The starting design is an 89-residue minibinder whose two helices lie against the helices of its target, a phasin domain-containing protein from Azospirillaceae.

Target sequence: MTTANTTAPTATVARAKKVVTDAAVDTAAATKQTAETTVAAAQDTVTKNYEQAVALTKEQVEKASKKAFEAYEELTAFNKETVDALVLSSTVLAKGLESLSKSFVAYAQSSLESSVSATKALLAVKTLREAVDLQSEFAKTSFDTLVSEATKTSELSVKLANEAIEPISARVNAVVTKFGKPRLAA

Starting binder: SEREEIREKFKEAVEEALEEFIEDVRKLYKNYKKTQEAILEKAEKNGASDRDVIEALAALMFVFPFKLLLLFFSFLKKAAKAAAKAAKN

Backbone model:
């Protein structure tokens, strides 16, 4: 790019216009090449991000599976520890905690089977539209199933708490009545 | 009555845990849909093969139930902790 402030004292107006015009053409060409390079770099960045997304998704499958098995083990150990502590205070609550653990295992087994079956079906589809539809339906069904299961578990938990709290008092009263009054009246 | 207060506080704790769980599941479902859309957009712009896109979507779909399972586990832990607290009182 030739600056308009050159110190060349003998340059004619025609020559100065040509130098400025040539610099403007050169600048336009460089700008176009920079724009094309920027577009190419953006396309490469999107391609790289897509490949990274695929790799991260496969890694997340491994992490999610490991975390699910660790969560199963943690829930089982927590329930065993909690049940051991509560056996001395309430058998009904201990059975409730075991029921929650069984509900988790049953849901985990059913969910894993459904996931494998749905993944096989997805890999067998012929078009992206079929894949998107199947994936969306699986997610909706999984959502509805889990919310229903959690609602049922919540209702069971409340029912068990009512039975645990009330039977403690009722069992004390029943023992007192059985040993304190009816048996002595003989 | 102290016994009725204990039942009510336990019920409230379980209901709060359930509400938080449902909201977290809704967020996870929305994120699943957004991730699906992002994969499709990037694949279209990159000219990725349909098979590569289907494999990426399959991985997303496979992971989703495990993420749901972790949320369910978190809910069950909260319910179990609320039950243990009620038993101590």
């Amino acid at each position: 790019m030739t600056t308009a402030n050159t110190t060349a004292p003998t340059a004619t107006v025609a020559r100065a216009k040509k130098v400025v015009t040539d610099a403007a053409v050169d600048t336009a060409a460089a700008t176009k090449q920079t724009a094309e390079t920027t577009v190419a770099a953006a396309q490469d960045t999107v391609t790289k991000n897509y490949e990274q997304a695929v790799a991260l998704t496969k890694e997340q499958v491994e992490k999610a599976s490991k975390k699910a098995f660790e969560a199963y083990e943690e829930l089982t150990a927590f329930n065993k520890e909690t049940v051991d502590a509560l056996v001395l205070s309430s058998t009904v609550l201990a059975k409730g905690l075991e029921s929650l653990s069984k509900s988790f295992v049953a849901y985990a087994q059913s969910s894993l089977e459904s996931s494998v079956s749905a993944t096989k079906a997805l890999l067998a589809v012929k078009t992206l539209r079929e894949a998107v539809d199947l994936q969306s339906e699986f997610a909706k069904t999984s959502f509805d199933t889990l919310v229903s299961e959690a609602t049922k578990t919540s209702e069971l938990s409340v029912k068990l708490a009512n039975e645990a709290i009330e039977p403690i008092s009722a069992r004390v009263n029943a023992v007192v009545t059985k040993f304190g009054k009816p048996r002595l009246a003989a | 009555s102290e016994r009725e207060e204990i039942r009510e506080k336990f019920k409230e704790a379980v209901e709060e845990a359930l509400e938080e769980f449902i909201e977290d599941v809704r967020k996870l479902y929305k994120n699943y849909k957004k991730t699906q859309e992002a994969i499709l957009e990037k694949a279209e712009k990159n000219g990725a093969s349909d098979r590569d896109v289907i494999e990426a979507l399959a991985a997303l779909m496979f992971v989703f139930p495990f993420k749901l399972l972790l949320l369910f586990f978190s809910f069950l832990k909260k319910a179990a902790k609320a039950a243990a607290k009620a038993a101590k009182n």

All structures here are models, and the binding effects estimated from them await experimental testing.

The binder's first helix runs along the target from V132 to S169. Its second helix touches part of that stretch and also sets hydrophobic side chains against the target's F104 to L123. Each round edits the parent sequence, meaning the best binder so far.

Round 1 combines F21->W and L57->Q, which are predicted to make a far worse binder. In the parent, first-helix F21 rests on the target's L146 and A150, while second-helix L57 touches target Q135 and hydrogen-bonds to it through the backbone. The variant cannot be placed reliably on the target. Tryptophan may be too bulky, or glutamine costly to bury, but their effects cannot be separated. Both are dropped.

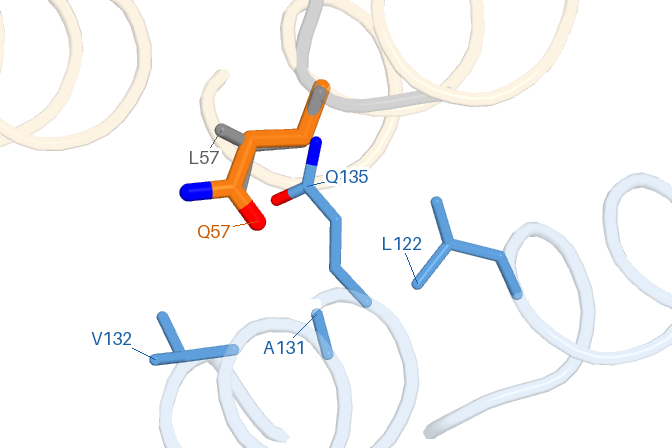
L57->Q is overlaid on the parent's pose, with the old side chain gray, the new one orange, and target L122, A131, V132 and Q135 blue. Throughout, dashed lines are the polar contacts of just the one model drawn; only those that persist from model to model count as bonds in the text.

Round 2 tries P65->T, and its computed effect on binding is favorable. Proline touches the target's S115 and F138, whereas threonine meets S111 and hydrogen-bonds to S115. Proline lacks the backbone NH that a helix uses for hydrogen bonding, so replacing it may steady the second helix, and a hydroxyl suits the nearby serines. The edit is kept.

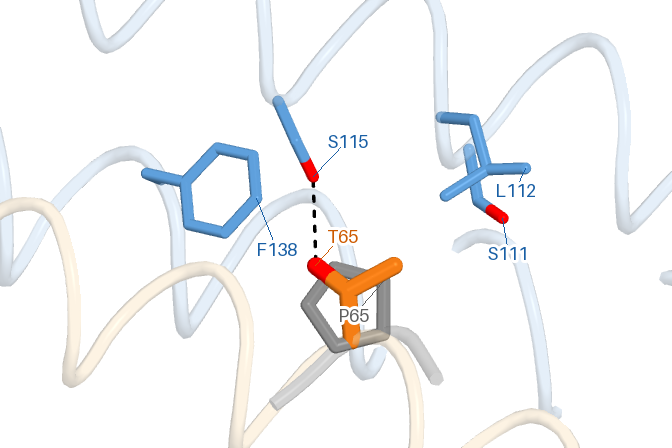
P65->T is shown with target S111, L112, S115 and F138.

Following L68->N in round 3, the modeled complex is more stable. This second-helix leucine touches target S142 and L146, and asparagine retains only L146. The binder shifts, bringing its V25 against L146 too, so the benefit may lie in how the helices settle. N68 joins the parent sequence.

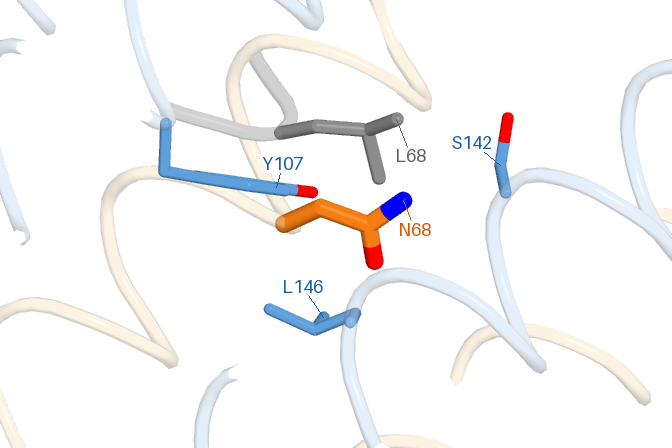
L68->N is shown with target Y107, S142 and L146.

Against the parent sequence, round 4's E2->H is expected to tie on binding. Neither residue holds a steady target contact from the start of the first helix. The pose moves and binder Y32 loses its hydrogen bond to the backbone of target Q135, at no evident cost. E2 stays.

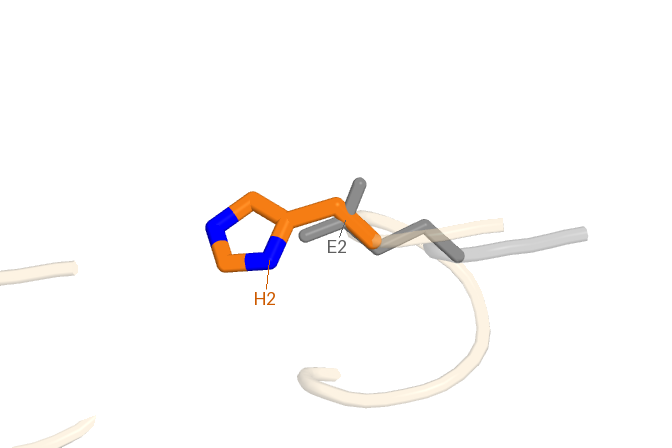
E2->H is shown with no target residue close enough to draw.

Round 5 pairs R3->L with F66->V, and the prediction is probably looser binding than the parent's. R3 has no steady partner, while leucine reaches target I165 and I168. In the second helix, F66 spans target A64 and L112, but valine reaches only A64. The binder shifts, and its F62 trades target S115 and T119 for V61. Losing the large ring is a plausible cause, though this pair cannot establish it. Neither edit is kept.

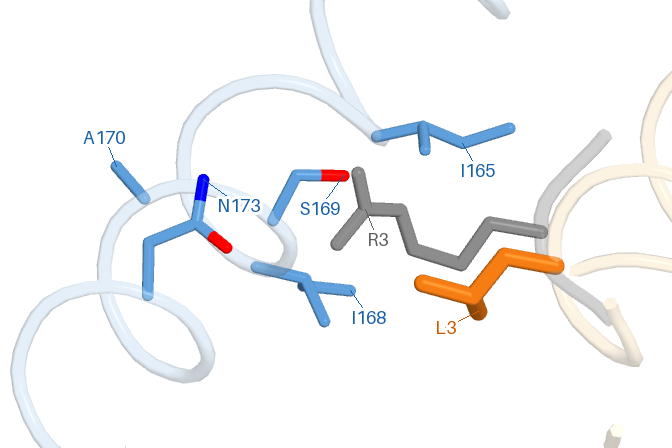
R3->L is shown with target I165, I168, S169, A170 and N173.

In round 6, E44->S makes for an essentially unchanged binder in the model. Neither side chain engages the target steadily from this spot late in the first helix, which may be why removing the charge matters little. The parent stands.

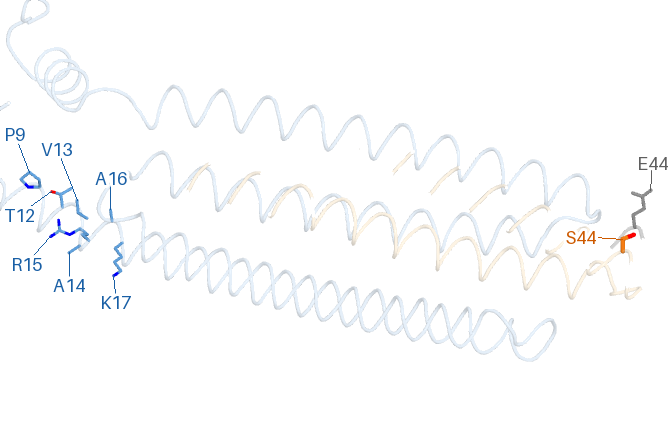
E44->S is shown with target P9 and T12 through K17.

Round 7 brings E44->D and F64->L, whose joint effect on binding is computed as favorable. Position 44 still lacks a steady partner, while second-helix position 64 moves from target A139 to F138. Binder Y29 gains contact with target S142 and a hydrogen bond to the backbone of F143, and binder A80 meets target F78. The smaller leucine may let the helices nest better, but neither edit is tested alone. Both are carried forward.

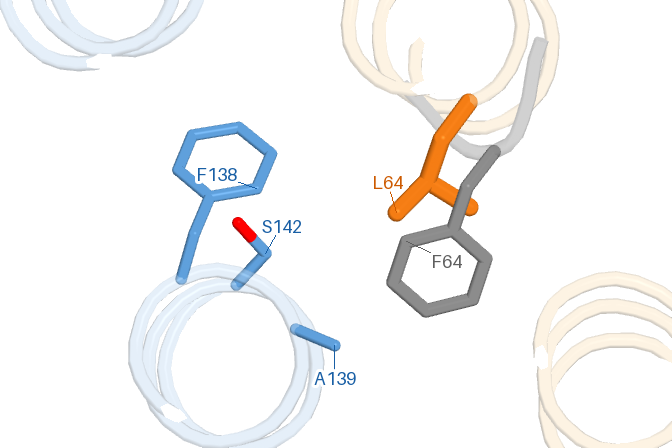
F64->L is shown with target F138, A139 and S142.

After Y32->F in round 8, the complex is predicted to be about equally stable. The first-helix ring still lies on target Q135 and A139, but without its hydroxyl it loses the hydrogen bond to Q135. This suggests that the ring does most of the work. The parent keeps Y32.

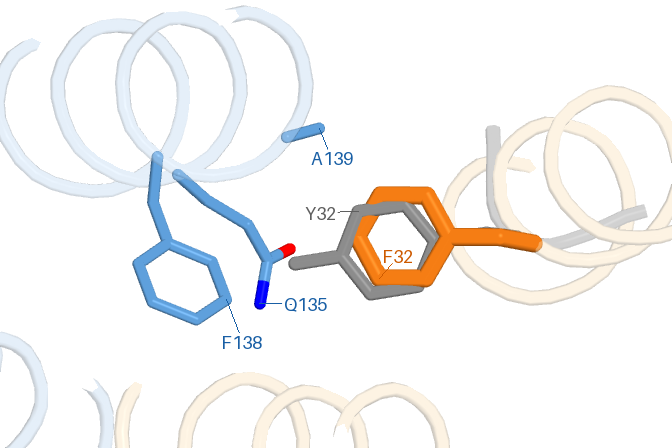
Y32->F is shown with target Q135, F138 and A139.

Round 9's F21->Y is expected to lose to the parent sequence on binding. Tyrosine keeps the contacts with target L146 and A150 and adds a hydrogen bond to the L146 backbone. However, the pose shifts, separating binder L18, I22 and F72 from target T151, V147 and L146, respectively. Fitting a hydroxyl into this hydrophobic patch seems to cost more than the bond repays. F21 stays.

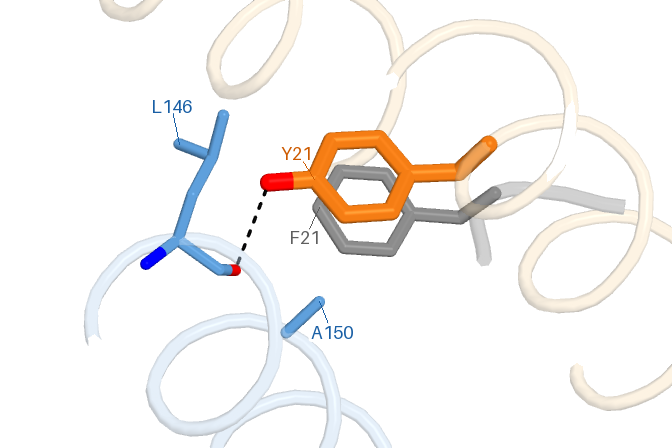
F21->Y is shown with target L146 and A150.

Round 10 returns to E2->H on the updated parent, and modeled binding is probably indistinguishable. Again neither residue has a lasting target contact, consistent with a position outside the interface. The edit is set aside.

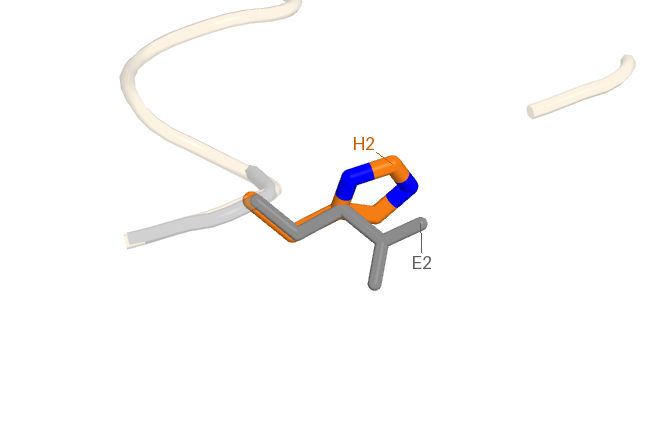
E2->H appears without any target residue in drawing range.

Round 11's R3->H yields a binder predicted to be about as good as its parent. Arginine only grazes target I165 and E166, whereas histidine settles against I165. A firmer contact so near the helix tip apparently adds little, and R3 remains.

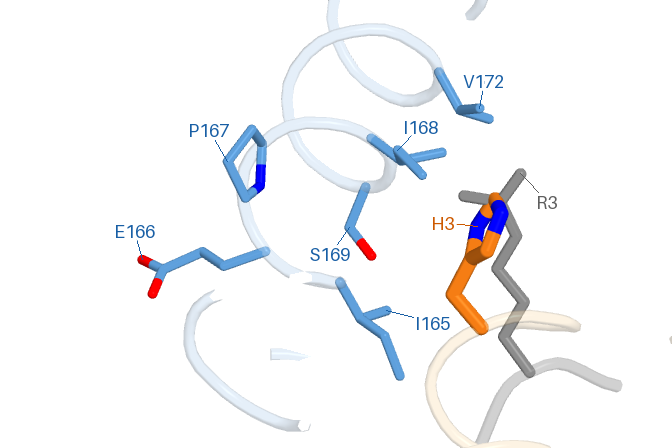
R3->H is shown with target I165 through S169 and V172.

For E55->R in round 12, the computed effect on binding is roughly nil. This second-helix glutamate skims target T45, K48, N49 and L123, while arginine leans on T45. Tolerance of a charge reversal argues against an important attraction to K48. The edit is not kept.

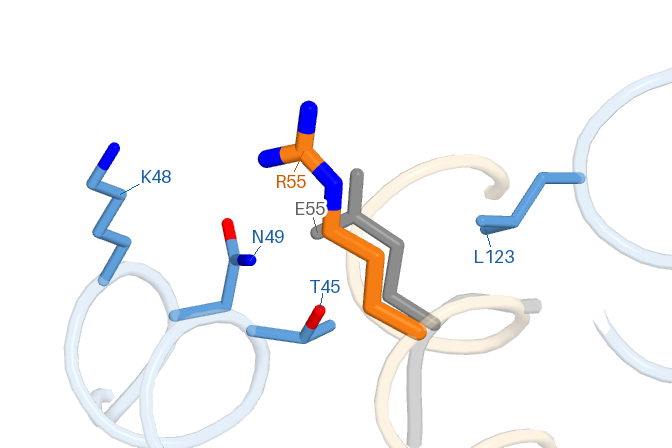
E55->R is shown with target T45, K48, N49 and L123.

With L60->M in round 13, the modeled complex is about as stable as before. Both hydrophobic side chains merely brush target Q135 from the second helix. A distant salt bridge appears between binder R7 and target E166 without clear benefit, and L60 stays.

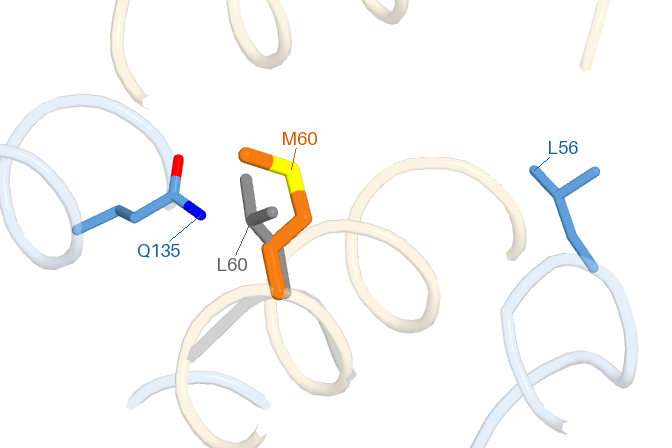
L60->M is shown with target L56 and Q135.

Round 14's A56->V is predicted to tie with the parent sequence. Alanine has no steady partner, while the larger valine reaches from the second helix to target Y50 and V54. The contacts do not explain why this added packing brings no gain. A56 is retained.

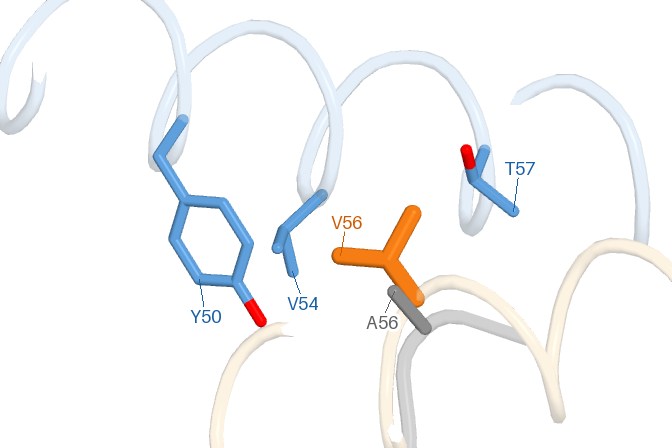
A56->V is shown with target Y50, V54 and T57.

Round 15 combines F72->L and A87->V, and binding is computed as probably looser than the parent's. Both sit in the second helix. Leucine keeps the ring's partners, target F104, Y107, L146, E149 and A150, while valine loses alanine's contact with target L93. The binder shifts, and its L18 and R26 leave target T151 and F143. Leucine may fill the same pocket less fully, but either edit could be responsible. Both are dropped.

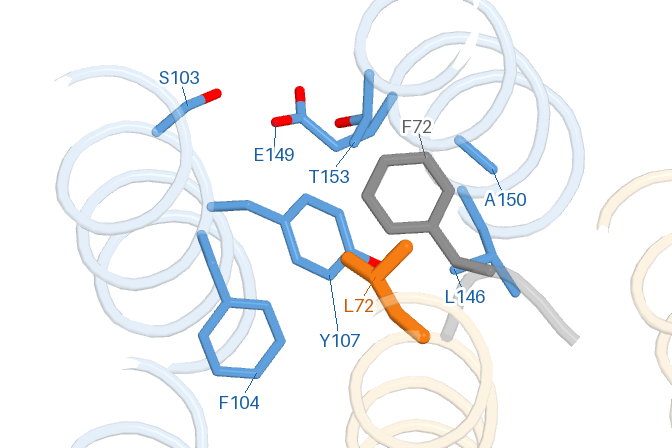
F72->L is shown with target S103, F104, Y107, L146, E149, A150 and T153.

The best design is therefore the one from round 7. It carries E44->D, F64->L, P65->T and L68->N, and is predicted to bind far better than the start, with a confidently modeled interface.

Final binder: SEREEIREKFKEAVEEALEEFIEDVRKLYKNYKKTQEAILEKADKNGASDRDVIEALAALMFVLTFKNLLLFFSFLKKAAKAAAKAAKN

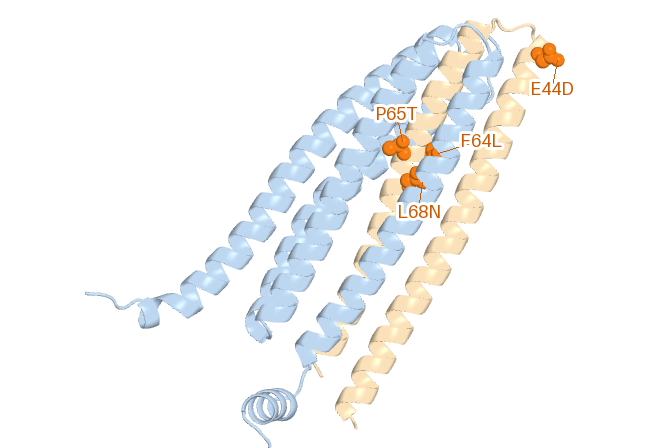
The final complex shows the target in pale blue and the binder in pale orange, with side chains that differ from the start as orange spheres.

For this target, the predictions favor a long, mostly hydrophobic face across both helices. Phenylalanine is favored at binder position 21, against target L146 and A150. The rings of binder F66, near target A64 and L112, and binder F72, near target F104 and Y107, also look worth keeping, though that evidence comes from paired edits. Binder position 32 is served by either phenylalanine or tyrosine.

In the middle of the second helix, the models prefer threonine to proline at 65, beside the target's serines, and asparagine to leucine at 68. Leucine at 64 is favored in company with aspartate at 44. The single edits tried at binder positions 2, 3, 44, 55, 56 and 60 change predicted binding little. The changes to avoid are a hydroxyl on the ring at 21, tryptophan there combined with glutamine at 57, and, more tentatively, smaller side chains at 66 and 72.